A glutamate sat at the heart of this binding site, on a helix beside a patch of leucine, valine and phenylalanine. It belonged to an Hpt domain protein from Rhodobacterales, which offered a binder negative charge and greasy surface side by side.

The target sequence: MIDWPRVAELRDEIGVTEFDEVVPLFLQEVEATIADLPLRLHSAPETEAALHSLRGSALNLGFSAFAAICDDYEKTASAGDTAGIDMTLIAGLYEQSREAFLRDLPNQIAA

The starting design, an antibody Fv: VH: EVQLVQSGAEVKKPGSSVKVSCKASGGSIKNLITSWVRQAPGQGLEWMGGIYAADGTTNYAQKFQGRVTITADESTSTAYMELSSLRSEDTAVYYCARSLLGFPLPFSWGQGTLVTVSS VL: NFMLTQPHSVSESPGKTVTISCTRSSGSSGSKFVYWYQQRPGSAPTTVIYRNDDWTSGVPDRFSGSIDSSSNSASLTISGLKTEDEADYYCQSKDIITDHLVFGGGTKLTVL

Here is the predicted structure of the unmutated complex.
Amino acid sequence: MIDWPRVAELRDEIGVTEFDEVVPLFLQEVEATIADLPLRLHSAPETEAALHSLRGSALNLGFSAFAAICDDYEKTASAGDTAGIDMTLIAGLYEQSREAFLRDLPNQIAA
Amino acid sequence: EVQLVQSGAEVKKPGSSVKVSCKASGGSIKNLITSWVRQAPGQGLEWMGGIYAADGTTNYAQKFQGRVTITADESTSTAYMELSSLRSEDTAVYYCARSLLGFPLPFSWGQGTLVTVSS
Amino acid sequence: NFMLTQPHSVSESPGKTVTISCTRSSGSSGSKFVYWYQQRPGSAPTTVIYRNDDWTSGVPDRFSGSIDSSSNSASLTISGLKTEDEADYYCQSKDIITDHLVFGGGTKLTVL
Repeated sequence: MIDWPRVAELRDEIGVTEFDEVVPLFLQEVEATIADLPLRLHSAPETEAALHSLRGSALNLGFSAFAAICDDYEKTASAGDTAGIDMTLIAGLYEQSREAFLRDLPNQIAA
Repeated sequence: EVQLVQSGAEVKKPGSSVKVSCKASGGSIKNLITSWVRQAPGQGLEWMGGIYAADGTTNYAQKFQGRVTITADESTSTAYMELSSLRSEDTAVYYCARSLLGFPLPFSWGQGTLVTVSS
Repeated sequence: NFMLTQPHSVSESPGKTVTISCTRSSGSSGSKFVYWYQQRPGSAPTTVIYRNDDWTSGVPDRFSGSIDSSSNSASLTISGLKTEDEADYYCQSKDIITDHLVFGGGTKLTVL
């Protein structure tokens, strides 16, 4: 569910202090994008762009399962189909990923 | 901890080019976006473009398309911005900034590089 | 891309509250989040980053941000104004279609 090697790599890339400050903001941006996504479903291009952004964010945070579903739905939207996008699945998988991430983070990247 | 250190001030003639460097001291640029933002005297902040160093993908503001080239060297953790066909209106302080892919916030800024274009 | 419009200047007395607006042009391609930067006179820009509902460490509690979806705008509110708050303030967002960063034109805050 979480790619912890990627999380550790991110922390090394941006710095410990910056990681602690930026990651909460990053989670909030992802959450806002998810909350806004239902309003964009009328437009396949807007939906594709939002899912592309979510996939990129998920990969940075190591949310590998969430990234996979964002990638699948991005491809579906690219083909012009937004009706098959399950917003409950997106929101639920994000919440599971966020809970696992925050719960395990202190133990996984202990300095 | 990680600091963005830019090259020094430059004085250029109209029609020439300038290349400004931005080194991520104590860190990596690979999986980050390095963006360039300028500020002319008495003016606001103006985004010029950025690069995702991992795959070399660049993104340029429409105003600068065709005149700006942004590159990155992962081995030295240094990004570069080159602006060609300089005009007096290009006189500005040029800043580099770091952000995460998928996240619009620049979370770290360089000290700025003054480029003066005068005849 | 979209544009972010800020008032050119605002002023208020020490100890009072000021609100700086940031209005997104029509269209829905912009990120919901709006971030704020502070630049003091005669200095290089220093980042003072405010979100619509949370803040990084080191930012005084008297700085706050909000979003008003009905007016397509964001606001930076500074309560308990101090003379040290006198600066230029820029809002910033992203176009989600192009990934372009968009800055507002800036607002000069004067503390009278």

All structures and effects described here came from computation, and none was measured in an experiment. Residues are numbered sequentially along each chain, not by an antibody scheme.

In the starting model, that glutamate, target Glu29, accepted hydrogen bonds from light Ser31 and Tyr35. Heavy Phe103 lay against it and against target Val22, Leu25 and Phe26. Each candidate was built from, and compared with, the best design so far, called the baseline.

Heavy Ser28Lys, in CDR-H1, had a neutral predicted effect. The serine only grazed target Glu13, and so did the lysine. An opposite charge nearby was not enough to produce a salt bridge.

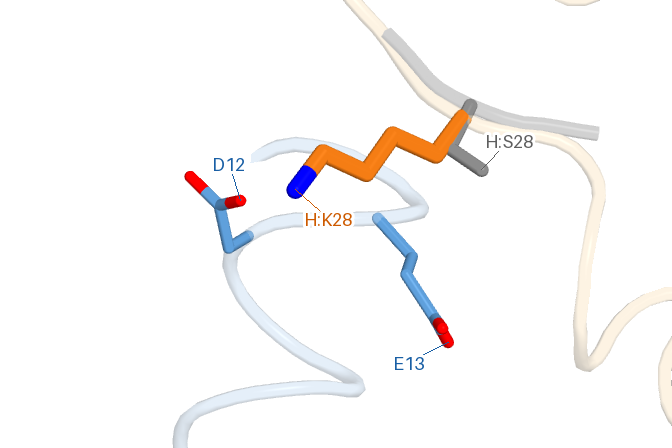
Heavy Ser28Lys near target Asp12 and Glu13, with the old side chain in gray, the new one in orange and target residues in blue. Throughout, dashed lines are the polar contacts of just the one model drawn; the discussion ignores those that don't recur across predictions.

For light Ser28Trp, in CDR-L1, the prediction was also neutral. The serine had hydrogen-bonded to target Glu46 and, through its backbone, to target Arg40. Tryptophan found no lasting contact, which suggested that those bonds were dispensable.

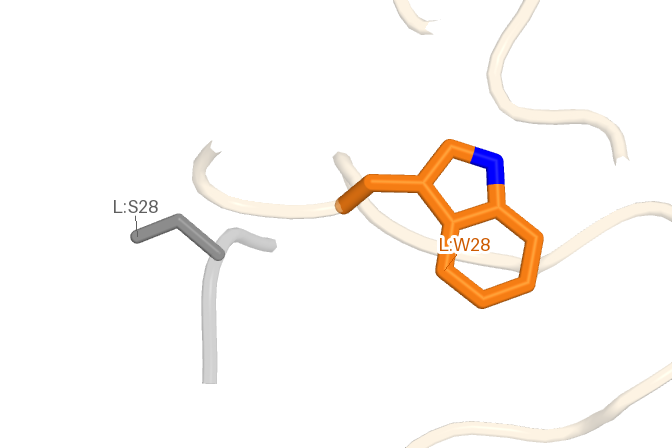
Light Ser28Trp, with the old binder laid onto the new pose and no target residue close enough to draw.

Heavy Leu100Trp/Phe107Trp together with light Arg51Lys/Thr56Ile had a negative predicted effect. In CDR-H3, Trp100 kept leucine's contact with target Phe26 and spread onto Leu10, Ile14, Val22 and Asn60. Heavy Trp107, however, lost phenylalanine's packing against target Ile14, Glu18 and Val22. In CDR-L2, both new residues reached target Leu25, and the hydrogen bond to target Gln28 survived. Two bulky rings may have been too much for one loop, though no single substitution could be blamed.

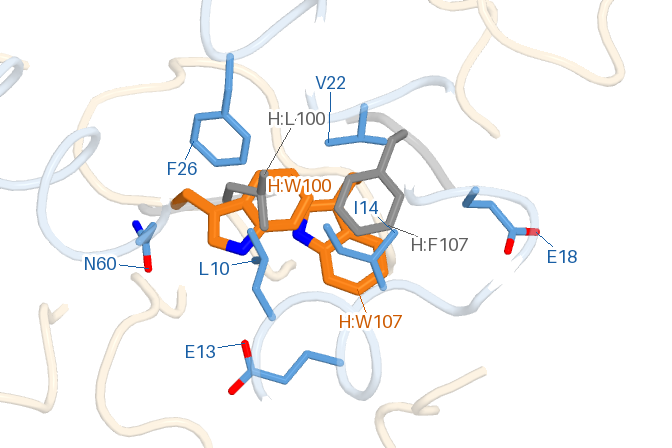
Heavy Leu100Trp/Phe107Trp with target Leu10, Glu13, Ile14, Glu18, Val22, Phe26 and Asn60.

Light Lys32Val, in CDR-L1, left the prediction essentially unchanged. Lysine had brushed target Ala32, whereas valine rested against target Asp36. Elsewhere, heavy Ser28 engaged target Glu13 while heavy Phe103 lost target Val22, so gains and losses may have cancelled.

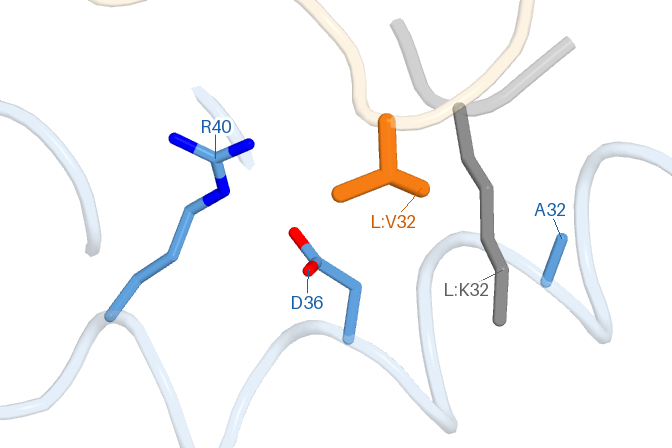
Light Lys32Val with target Ala32, Asp36 and Arg40.

The predicted effect of heavy Pro106Leu, in CDR-H3, was positive, and this candidate became the baseline. Neither residue made a steady contact with the target, so direct contacts did not explain the gain. Proline restricts the backbone, and replacing it may have let the antibody settle differently. Light Ile49 now met target Glu21 and light Trp55 met target Leu102, although heavy Gly102 lost its hydrogen bond to target Ser57.

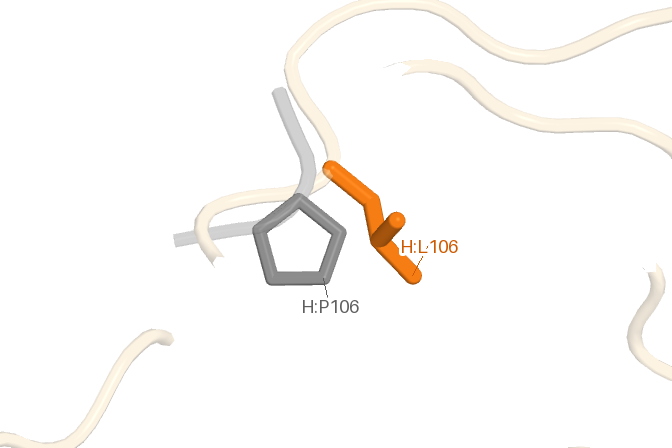
Heavy Pro106Leu, with no target residue close enough to draw.

Heavy Phe103Ser, in the same loop, came out neutral. Serine gave up the ring's contacts with target Val22 and Leu25 but stayed against Phe26 and hydrogen-bonded to Glu29. Meanwhile, heavy Leu105 took up the contact with target Val22. The new bond and the neighbor's help may have offset the missing ring.

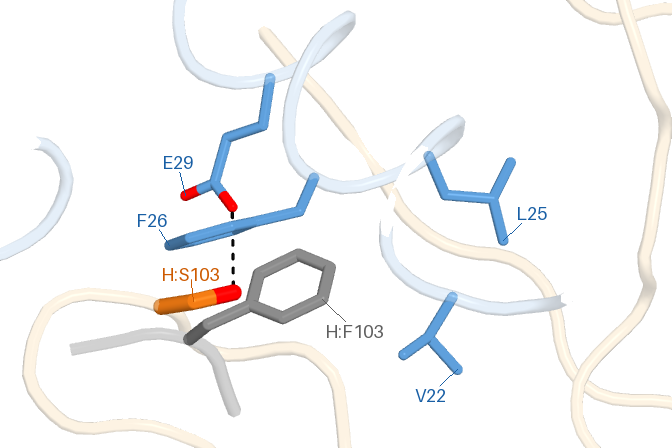
Heavy Phe103Ser with target Val22, Leu25, Phe26 and Glu29.

Light Phe33Met, in CDR-L1, had a positive predicted effect and was carried forward. Phenylalanine had lain against target Glu29 and Ala32, and methionine extended that coverage to Gln28. A flexible side chain can follow a helix surface more closely than a rigid ring, which may have helped here. Heavy Leu100 also gained contact with target Leu10, and heavy Leu101 with target Gly56.

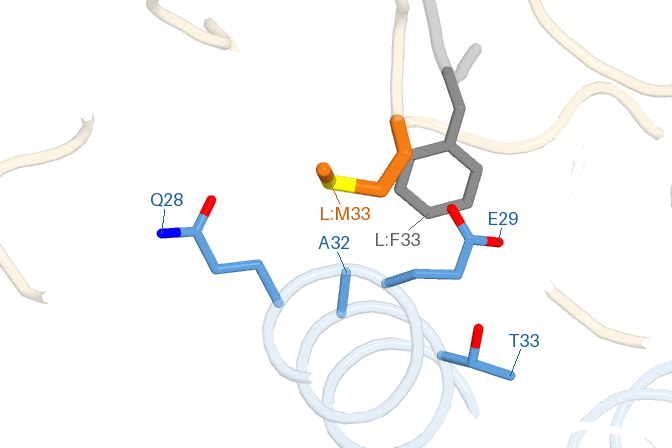
Light Phe33Met with target Gln28, Glu29, Ala32 and Thr33.

With heavy Leu101Pro, in CDR-H3, the predicted effect was strongly negative. The backbone hydrogen bond to target Asn60 remained, but the packing against target Gly56 disappeared. Glycine leaves a shallow hollow on a helix, and losing leucine's cover over it seemed costly in this baseline.

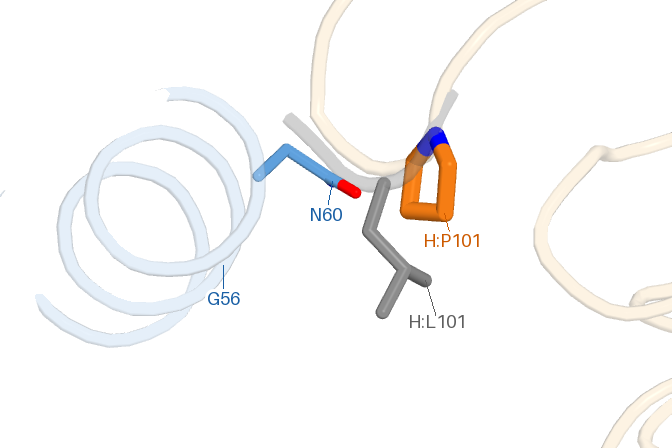
Heavy Leu101Pro with target Gly56 and Asn60.

Heavy Phe107Met was negative in the prediction. Methionine kept the contact with target Ile14 and added Val22, so local packing did not explain the decline. The cost may have arisen farther away, where light Lys32 lost a salt bridge to target Asp36 and light Trp55 parted from target Leu27.

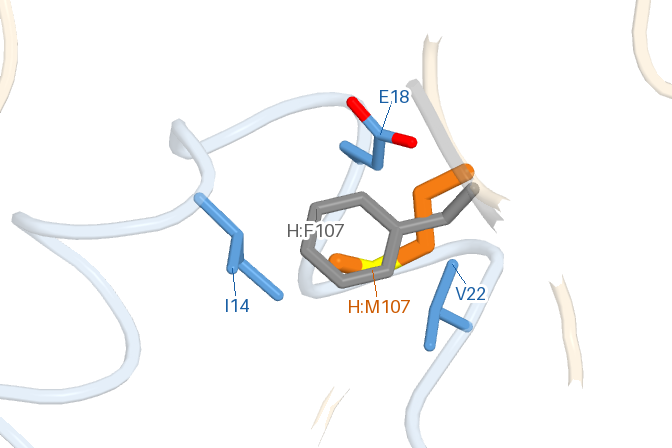
Heavy Phe107Met with target Ile14, Glu18 and Val22.

Light Ser31Phe, in CDR-L1, had a large negative predicted effect. By now the serine only skimmed target Glu29, and phenylalanine made no stable contact at all. Over in CDR-H3, contacts with target Leu10 and Glu29 were lost, along with the backbone hydrogen bond to Asn60. Accommodating the ring may have shifted the whole pose.

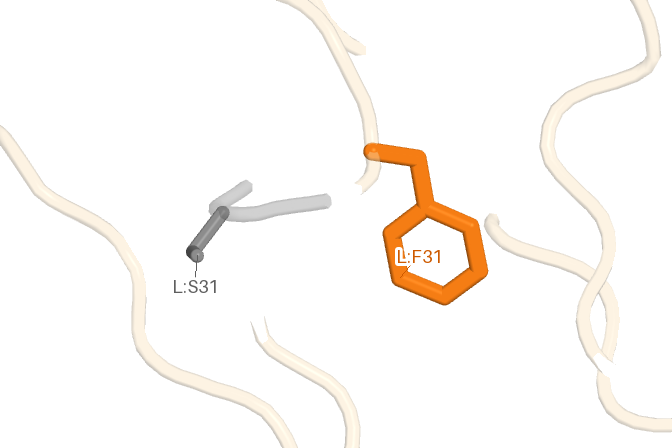
Light Ser31Phe, with the old binder laid onto the new pose and no target residue close enough to draw.

Heavy Ala54Leu/Leu101Pro combined with light Asn52Ile/Lys94Arg gave a positive predicted effect, and all four substitutions entered the baseline. In CDR-L3, Arg94 kept lysine's hydrogen bond to target Ser53 and added a salt bridge to Glu29, a double role that suits arginine's broad charged tip. In CDR-L2, Ile52 gave up a hydrogen bond to target Gln28 but extended its packing to Pro24 and Leu25. Heavy position 54, in CDR-H2, had no steady contact before or after.

Heavy Pro101 again kept the bond to target Asn60 and lost Gly56. Since it had been harmful alone, its companions probably outweighed or removed that cost, but their separate shares were unknown.

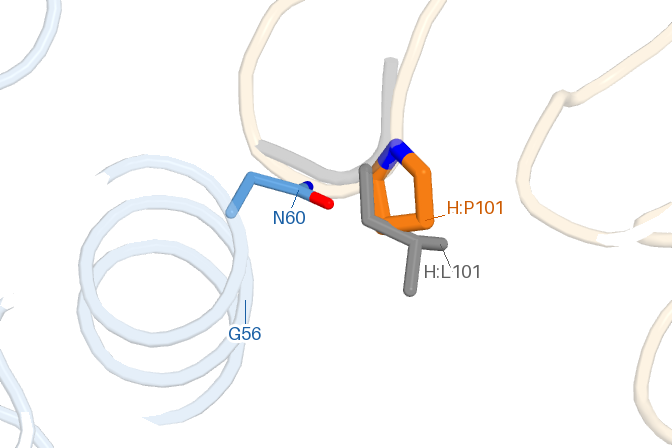
Heavy Leu101Pro within the combined candidate, with target Gly56 and Asn60.

For heavy Phe103Val, the predicted effect was sharply negative. Valine still touched target Phe26 and Glu29 but fell short of Val22 and Leu25. Light Tyr50 also lost target Leu25, although heavy Leu105 picked it up. Unlike serine, valine could offer no compensating side-chain hydrogen bond, which might explain the difference, though the two were tried in different baselines.

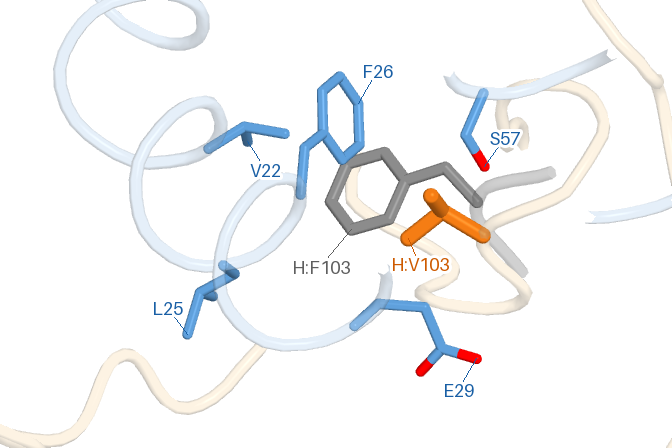
Heavy Phe103Val with target Val22, Leu25, Phe26, Glu29 and Ser57.

Light Lys32Ile/Met33Phe/Ile52Lys/Arg94Lys also had a strongly negative predicted effect. The salt bridges from light positions 32 and 94 to target Asp36 and Glu29 both vanished. Light Lys52 left the patch around target Pro24 and Leu25, and light Phe33 retained only target Glu29. Charge pairing and hydrophobic packing were lost together, so their costs could not be separated.

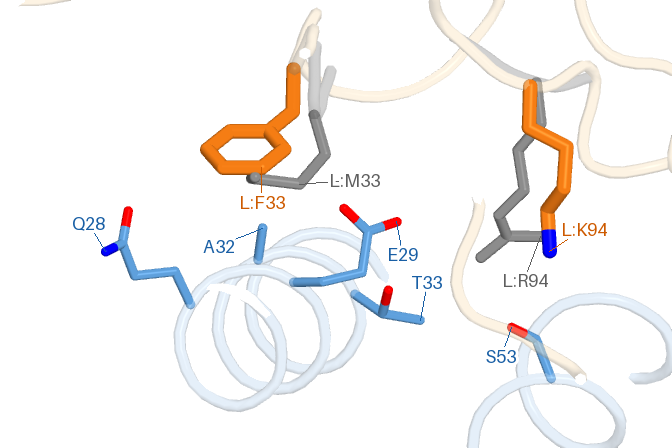
Light Met33Phe/Arg94Lys with target Gln28, Glu29, Ala32, Thr33 and Ser53.

Light Ile52Val made no appreciable difference to the prediction, and isoleucine stayed. The shorter valine held on to target Gln28 but no longer reached Pro24 or Leu25. Isoleucine's extra reach therefore appeared to matter little on its own.

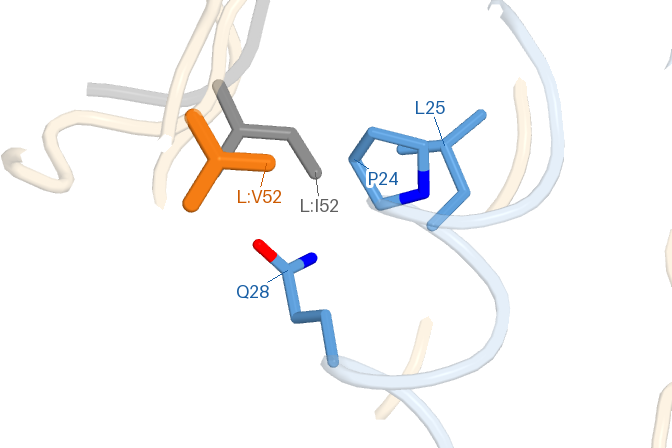
Light Ile52Val with target Pro24, Leu25 and Gln28.

The predicted effect of heavy Pro101His was neutral. Histidine preserved the backbone hydrogen bond to target Asn60 and added packing against His52 and Gly56. Covering that glycine again brought no clear benefit, so its exposure was unlikely to be the whole explanation for proline's earlier cost.

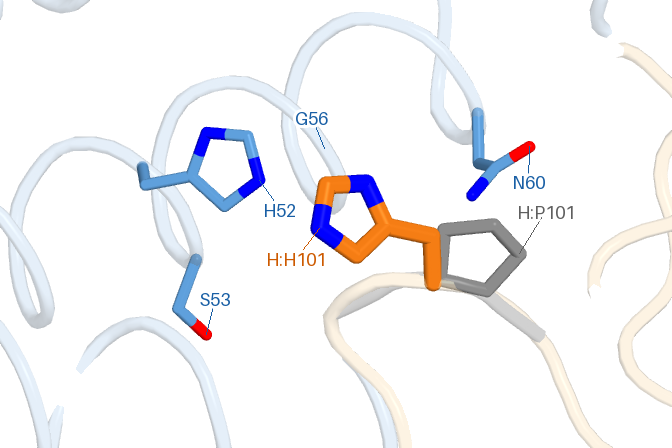
Heavy Pro101His with target His52, Ser53, Gly56 and Asn60.

Heavy Phe103Lys was strongly negative in the prediction. Lysine formed a salt bridge with target Glu29 and a hydrogen bond to Ser57, but abandoned Val22, Leu25 and Phe26. The loop's backbone bonds to target Asn60 and Ser57 also went. The new charge pair apparently could not repay those losses.

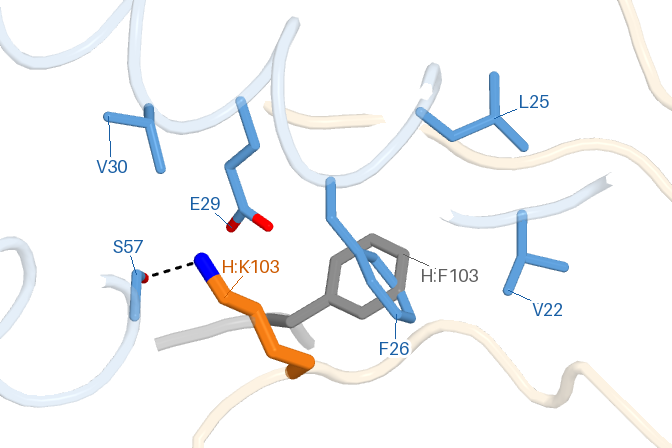
Heavy Phe103Lys with target Val22, Leu25, Phe26, Glu29, Val30 and Ser57.

The best design overall carried heavy Ala54Leu/Leu101Pro/Pro106Leu and light Phe33Met/Asn52Ile/Lys94Arg. Relative to the start, their combined predicted effect was strongly positive, and the interface was modelled with confidence.

Its sequence: VH: EVQLVQSGAEVKKPGSSVKVSCKASGGSIKNLITSWVRQAPGQGLEWMGGIYALDGTTNYAQKFQGRVTITADESTSTAYMELSSLRSEDTAVYYCARSLPGFPLLFSWGQGTLVTVSS VL: NFMLTQPHSVSESPGKTVTISCTRSSGSSGSKMVYWYQQRPGSAPTTVIYRIDDWTSGVPDRFSGSIDSSSNSASLTISGLKTEDEADYYCQSRDIITDHLVFGGGTKLTVL

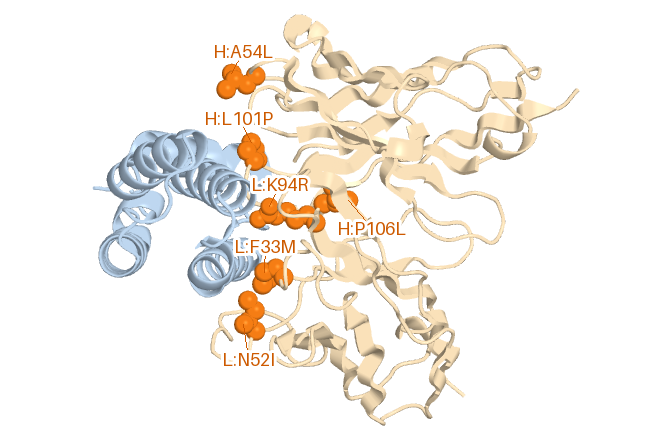
The whole final complex, with the target in pale blue, the binder in pale orange and side chains that differ from the start as orange spheres.

For this target, the predictions favored hydrophobic cover beside Glu29 and polar partners for the glutamate itself. Heavy Phe103 supplied the cover over target Val22, Leu25 and Phe26, while heavy Leu100 and Phe107 lay against target Ile14. Light Tyr35 and Arg94 answered target Glu29, light Lys32 paired with target Asp36, and a flexible methionine at light 33 did better than phenylalanine. The backbone of heavy 101 and 102 bonded to target Asn60 and Ser57, with the preferred side chain at 101 depending on context. Leucine was favored over proline at heavy 106, even without a steady contact.

The predictions argued against valine or lysine at heavy 103, methionine at heavy 107, a bulky ring at light 31, and proline at heavy 101 introduced alone. They also disfavored a combination that removed both light-chain salt bridges. Extra contacts at one position were no guarantee of improvement, particularly when contacts elsewhere were lost in exchange.